Reading the interface of a minibinder against Cas6

The target is the CRISPR-associated endonuclease Cas6 from Methanobrevibacter, possibly just one domain of it, and the binder is an 83-residue miniprotein.

Target sequence: MDHTHYSIEEKIIREKEVDVNTSNEEYHYKFITPWLALNTQNFKKYNNLDDWKEKKLFLNKILIGNILSMAKGLGIIVNRRIYVKTHLEPVSVNYKSVKMLGFTGEFKVRFKIPDYFGFGKGVSQGFGSVKQIIDEE

Starting binder: KKKMRYSLAQIIAIIRHAIGLFRNLIKEKKKEKHFSDNARFFYKELKKQLKSFKKYLERKFKKSNDKEIKKLIAILKKLLKSQ

Every structure and every change in binding described here comes from computation, not experiment.

The binder lays its opening loop and first two helices against a surface made mostly of loops. In the opening loop, Met4 nestles among the target's Val20, Tyr27, Phe111 and Lys112, while Tyr6 lies against the target's Ile76 and Pro114. The first helix runs past the target's Leu74, Phe117, Val123 and Gln125, and the second covers its Ile32, Thr33 and Tyr116. Each variant carries replacements in the binder and is compared with the template, the best design so far.

What happens on changing lysine 3 to valine and glutamate 28 to tyrosine? Predicted binding is weaker. Val3 only grazes the target's Glu25, where lysine offered a complementary charge, and Tyr28 keeps contact with the target's Gln125 but loses the hydrogen bond. The binder shifts, and either lost polar partnership could be responsible.

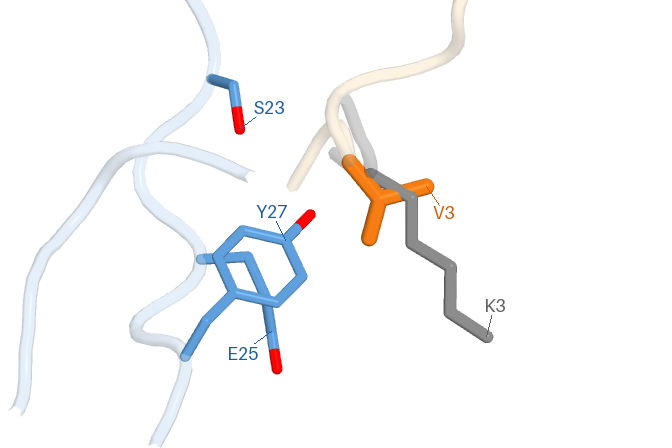
Lysine 3 to valine near the target's Ser23, Glu25 and Tyr27, with the old side chain gray, the new one orange and target residues blue. Here and below, any dashes link polar atoms that lie close in one sampled model; the text follows the consensus of the predictions, so the two can differ.

How about methionine 4 to lysine with glutamine 49 to glutamate? The predicted loss is large, and no reliable placement emerges. Met4 occupied a largely hydrophobic patch, plausibly a poor home for a charge, though the second helix also gains a charge where Gln49 met the target's Tyr116.

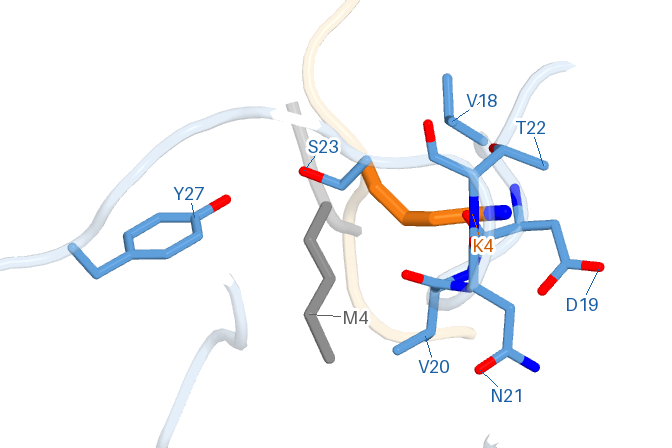
Methionine 4 to lysine, overlaid on the earlier pose, near the target's Val20, Ser23 and Tyr27.

Can the binder take lysine 2 to asparagine and isoleucine 14 to leucine? This pair is expected to reduce affinity sharply. Lys2 touched the target's Val18, and Ile14, in the first helix, its Leu74 and Pro114. Leucine branches differently and may fit less well, but the variant's position is too uncertain to tell.

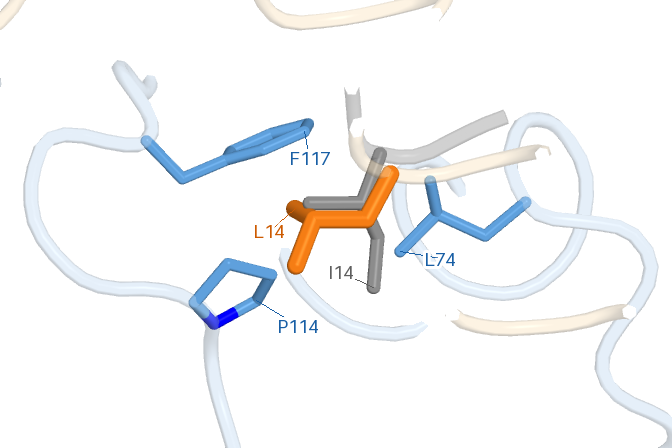
Isoleucine 14 to leucine beside the target's Leu74, Pro114 and Phe117.

What follows from arginine 5 to histidine and leucine 25 to histidine? The variant is predicted to bind far worse. Arg5 lay against the target's oppositely charged Glu17, and Leu25 against its Gln125. Mostly neutral histidine reproduces neither a long cation nor an aliphatic surface, although no dependable pose is available to test that explanation.

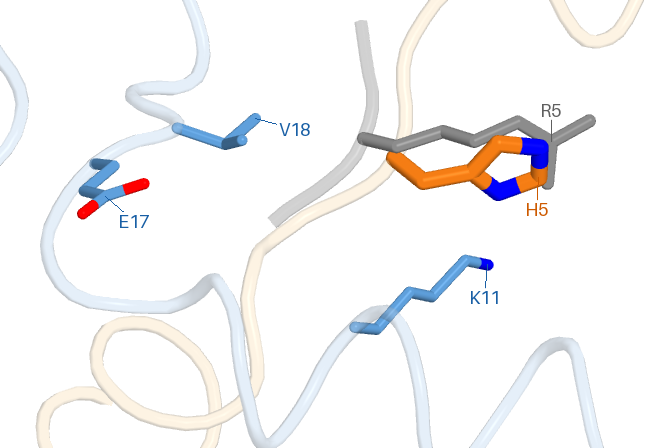
Arginine 5 to histidine near the target's Lys11, Glu17 and Val18.

And serine 7 to threonine with alanine 18 to phenylalanine? The result is a predicted gain. Ala18, in the first helix, had no steady partner, whereas the ring reaches the target's Pro114, Tyr116 and Phe117, probably filling vacant hydrophobic space. Thr7 also sits more firmly against the target's Glu17. The binder shifts, and its Gln10 and Gln49 hydrogen-bond to the target's backbone at Gly75 and Asp115, respectively. This variant becomes the template.

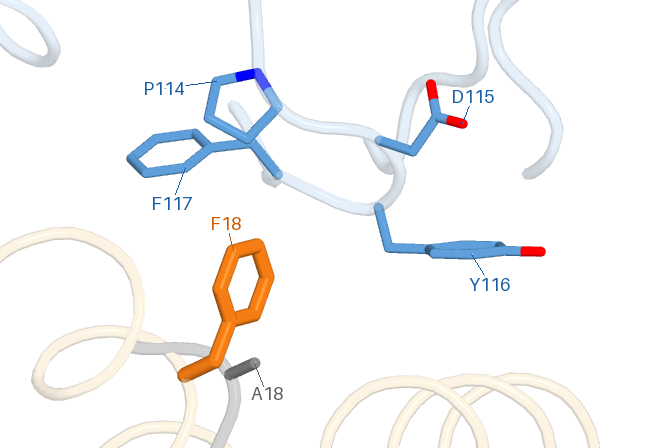
Alanine 18 to phenylalanine beside the target's Pro114, Tyr116 and Phe117.

What do lysine 2 to histidine and lysine 3 to asparagine do to the opening loop? Predicted binding is much weaker. The backbone hydrogen bond from position 2 to the target's Ser23 disappears, as does Lys3's contact with the target's Glu25. The binder's Met4 also leaves the target's Phe111 and Lys112, suggesting that the disturbance spreads along the loop.

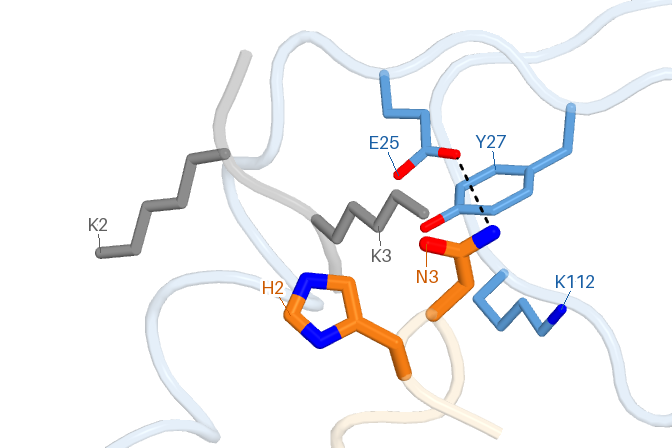
Lysine 2 to histidine and lysine 3 to asparagine near the target's Glu25, Tyr27 and Lys112, with the old binder overlaid on the new pose.

Where do tyrosine 6 to leucine and glutamine 49 to asparagine lead? To a large predicted loss, with no trustworthy pose. Tyr6 spanned the target's Ile76, Lys112 and Pro114, and both old residues hydrogen-bonded to target backbone. The shorter side chains may simply fall short.

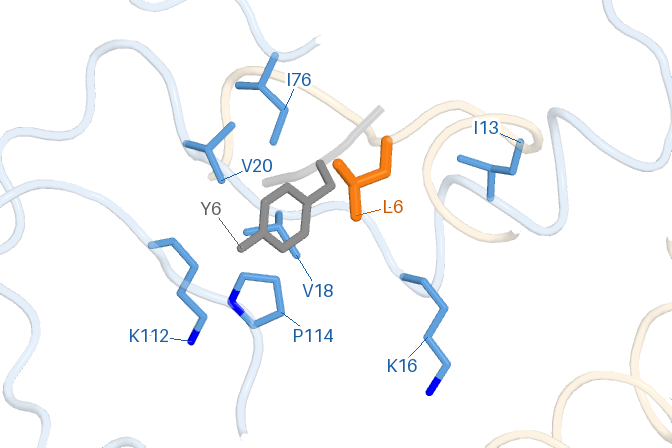
Tyrosine 6 to leucine near the target's Ile76, Lys112 and Pro114.

What if the charges change, with glutamate 28 to lysine and asparagine 38 to aspartate? The variant is predicted to bind much worse. Lys28 gives up the hydrogen bond to the target's Gln125 and approaches its Lys96, inviting repulsion. In the second helix, Asp38 loses the target's Phe127 and only brushes its Thr33 and Pro34.

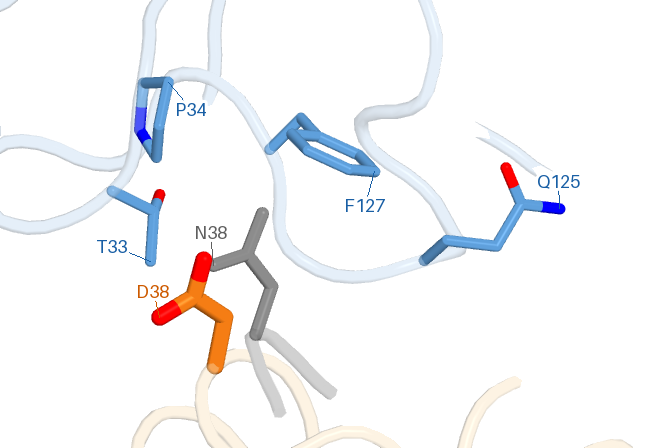
Asparagine 38 to aspartate near the target's Thr33, Pro34 and Phe127.

How do arginine 5 to lysine and asparagine 24 to phenylalanine fare? They are expected to reduce affinity greatly. Lys5 loosens contact with the target's Val20, Phe24 presses against the target's small, polar Ser124, and the binder's Gln10 loses its hydrogen bond. These modest changes do not readily explain so large an effect.

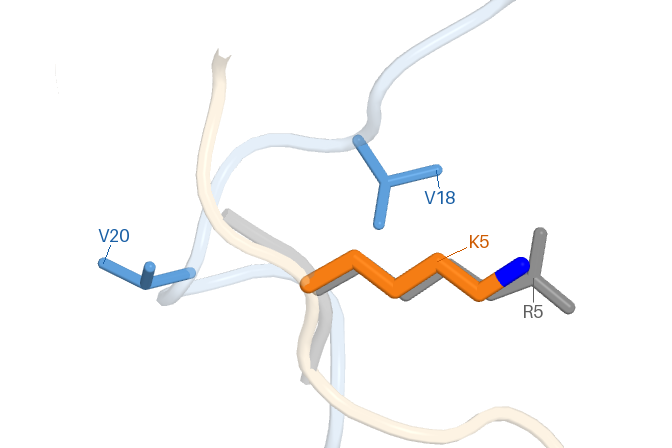
Arginine 5 to lysine beside the target's Val18 and Val20.

What comes of phenylalanine 18 to alanine with leucine 25 to lysine? Predicted binding is weaker. Ala18 abandons the target's Pro114, Tyr116 and Phe117, while position 25 loses only a faint touch on the target's Ser124. The binder shifts. This supports a role for the ring, without isolating it.

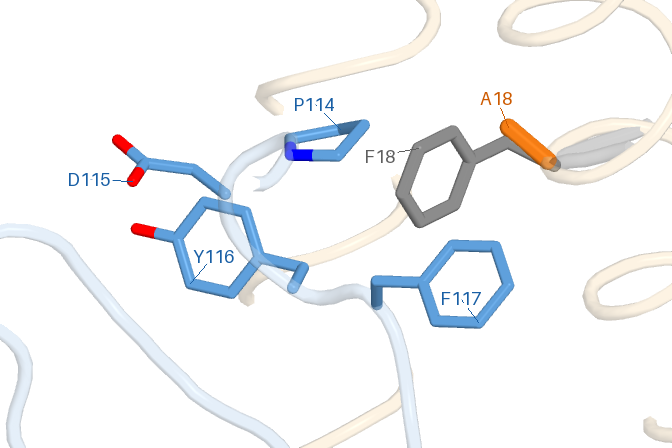
Phenylalanine 18 to alanine beside the target's Pro114, Tyr116 and Phe117.

What about lysine 2 to aspartate and phenylalanine 42 to valine? Together they are expected to enhance affinity greatly. Asp2 loses the backbone bond to the target's Ser23, and Val42, in the second helix, keeps the target's Gly126 but releases its Tyr116 and Ser129. Yet the binder's Asn24 now hydrogen-bonds to the target's Ser124, and its Ser36 to the target's Gln125 backbone. Perhaps less bulk lets that target loop settle closer, though neither replacement is tested alone. Both enter the template.

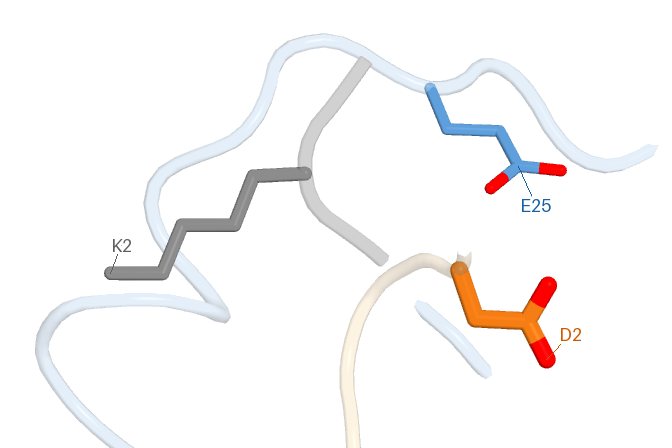
Lysine 2 to aspartate near the target's Glu25, with the old binder overlaid on the new pose.

How does this template respond to tyrosine 6 to threonine and glutamate 68 to glutamine? With a large predicted loss. Thr6 retains none of the ring's contacts, the binder shifts, and its Met4 loses a backbone bond to the target's Tyr27. Position 68, in the third helix, has no steady target contact either way, so the missing ring is the likelier cause.

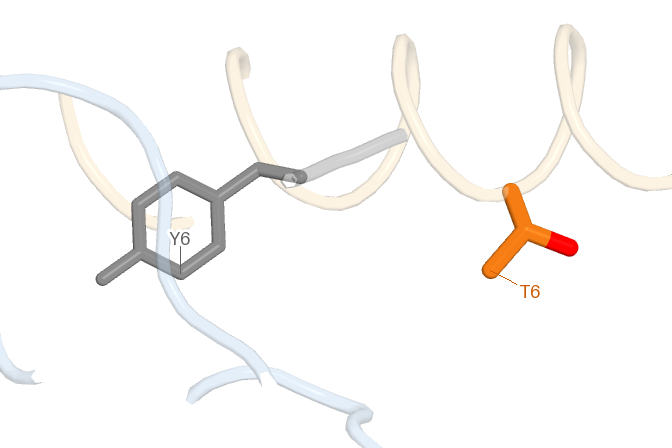
Tyrosine 6 to threonine, with the old binder overlaid on the new pose and no target residue close enough to draw.

And tyrosine 6 to tryptophan with asparagine 24 to serine? Predicted binding is about the same, so the template stays. Trp6 covers tyrosine's patch and adds the target's Ile113, but lacks the bond to the target's Lys112 backbone. Ser24 loses the bond to the target's Ser124. Given the leucine and threonine variants, position 6 appears to need a large aromatic surface.

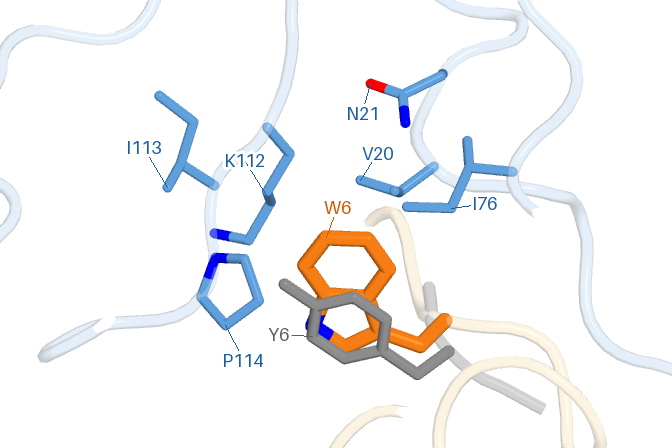
Tyrosine 6 to tryptophan beside the target's Ile76, Lys112, Ile113 and Pro114.

What is the effect of leucine 21 to isoleucine and alanine 39 to serine? Predicted binding is far weaker. Ile21 still meets the target's Val123. Ala39 sat against the target's Gln125, bonded backbone to backbone; serine still bonds to that backbone but loses the snug contact. The binder shifts and its opening loop loosens, suggesting sensitivity to shape at one or both sites.

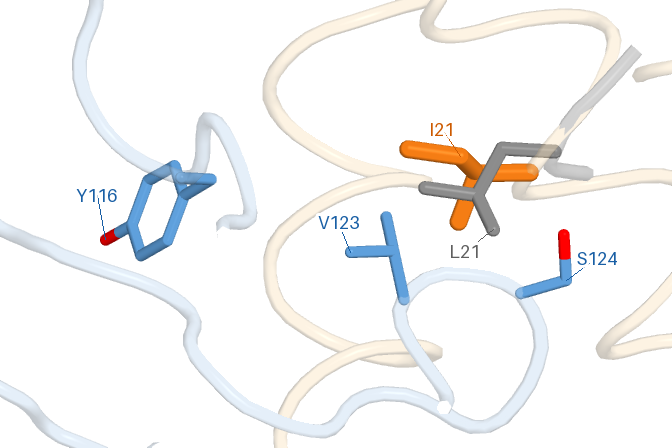
Leucine 21 to isoleucine near the target's Tyr116, Val123 and Ser124.

What happens when arginine 5 to lysine accompanies glutamate 45 to leucine? Predicted affinity is essentially unchanged, and neither is kept. Position 5 only skims the target, and Leu45 still lies against the target's Tyr116, perhaps offsetting glutamate's lost hydrogen bond with nonpolar contact. This hints that Phe24 drove the earlier loss involving Lys5, although the template differed.

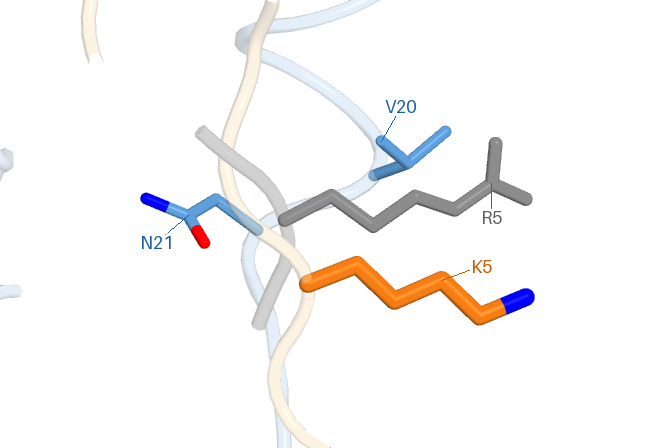
Arginine 5 to lysine near the target's Val20 and Asn21.

Can the binder accommodate threonine 7 to glutamine and alanine 39 to isoleucine? The variant is predicted to bind far worse. Gln7 merely brushes the target's Ile13. Ile39 touches the target's Gln125 but loses the backbone bond, and the binder shifts. Both enlargements of Ala39 accompany large predicted losses, so room there is probably scarce.

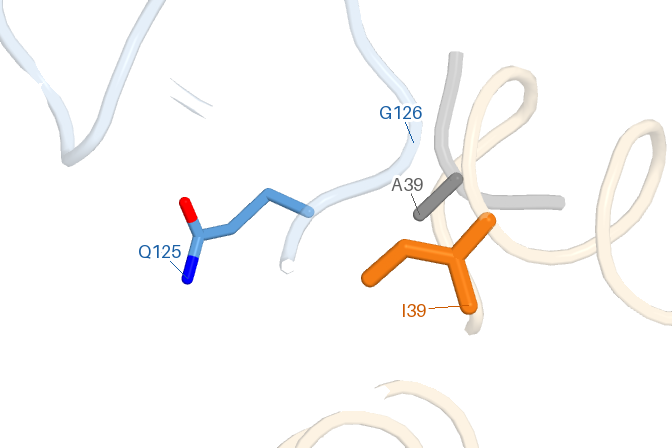
Alanine 39 to isoleucine beside the target's Gln125 and Gly126.

What about isoleucine 14 to phenylalanine with glutamate 68 to leucine? A large loss is predicted. Phe14 still meets the target's Leu74 and Pro114, and Leu68 stays off the interface, but the binder shifts and its Lys3 leaves the target's Glu25. The ring may fit poorly, though an indirect effect from position 68 remains possible.

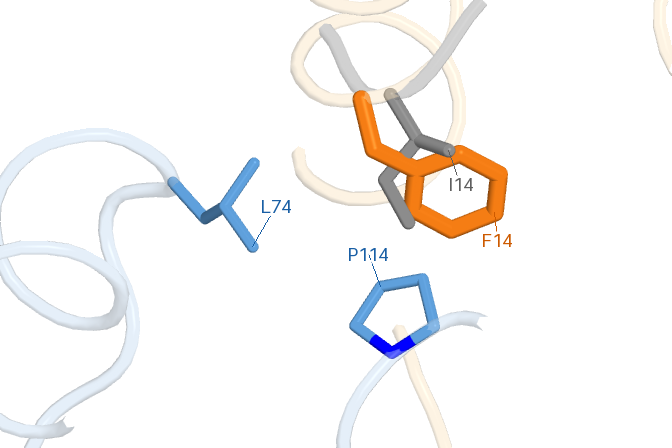
Isoleucine 14 to phenylalanine beside the target's Leu74 and Pro114.

What do asparagine 38 to tyrosine and phenylalanine 41 to tryptophan bring to the second helix? No appreciable change in predicted binding. Tyr38 adds the target's Pro34 and Phe127, Trp41 stays on its Ile32, and the binder's Asn24 loses its hydrogen bond. Bulk seems tolerated here without net benefit, and the template stands.

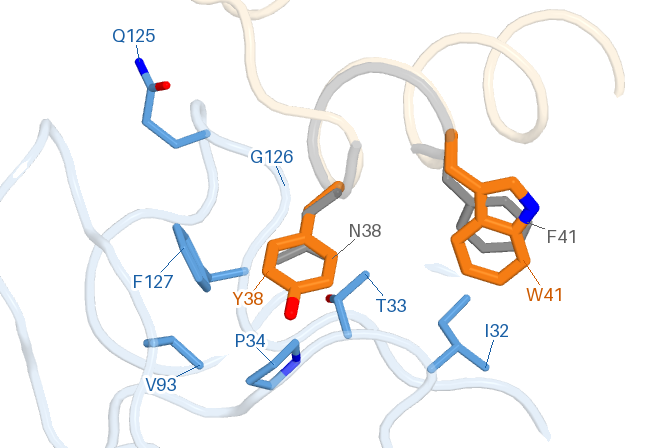
Asparagine 38 to tyrosine and phenylalanine 41 to tryptophan near the target's Ile32, Thr33, Pro34 and Phe127.

The best design overall combines lysine 2 to aspartate, serine 7 to threonine, alanine 18 to phenylalanine and phenylalanine 42 to valine. It is predicted to bind far better than the start, with a confidently modelled interface.

Final binder: KDKMRYTLAQIIAIIRHFIGLFRNLIKEKKKEKHFSDNARFVYKELKKQLKSFKKYLERKFKKSNDKEIKKLIAILKKLLKSQ

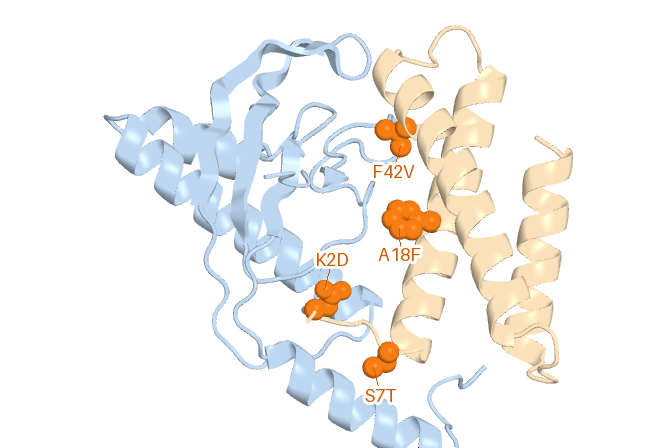
The final complex, with the target pale blue, the binder pale orange and side chains that differ from the start shown as orange spheres.

What, then, does this target want? With the caution that replacements came in pairs, the predictions favor a hydrophobic anchor in the binder's opening loop: Met4 against the target's Tyr27 and Phe111, and tyrosine or tryptophan at position 6 over its Ile76 and Pro114, with Lys3 facing its Glu25. In the first helix they favor Ile14 at the target's Leu74, Phe18 among its Pro114, Tyr116 and Phe117, and Leu21 at its Val123.

Beside the target's Gln125 and Gly126, they favor small side chains, Ala39 and Val42, the latter seen only with Asp2. The binder's Gln10, Ser36 and Gln49 supply hydrogen bonds to target backbone, while positions 38, 41 and 45 appear more flexible. The predictions argue against a charge at binder position 4, a small or aliphatic residue at 6, reshaping 14, enlarging 39, and a positive charge at 28 near the target's Lys96.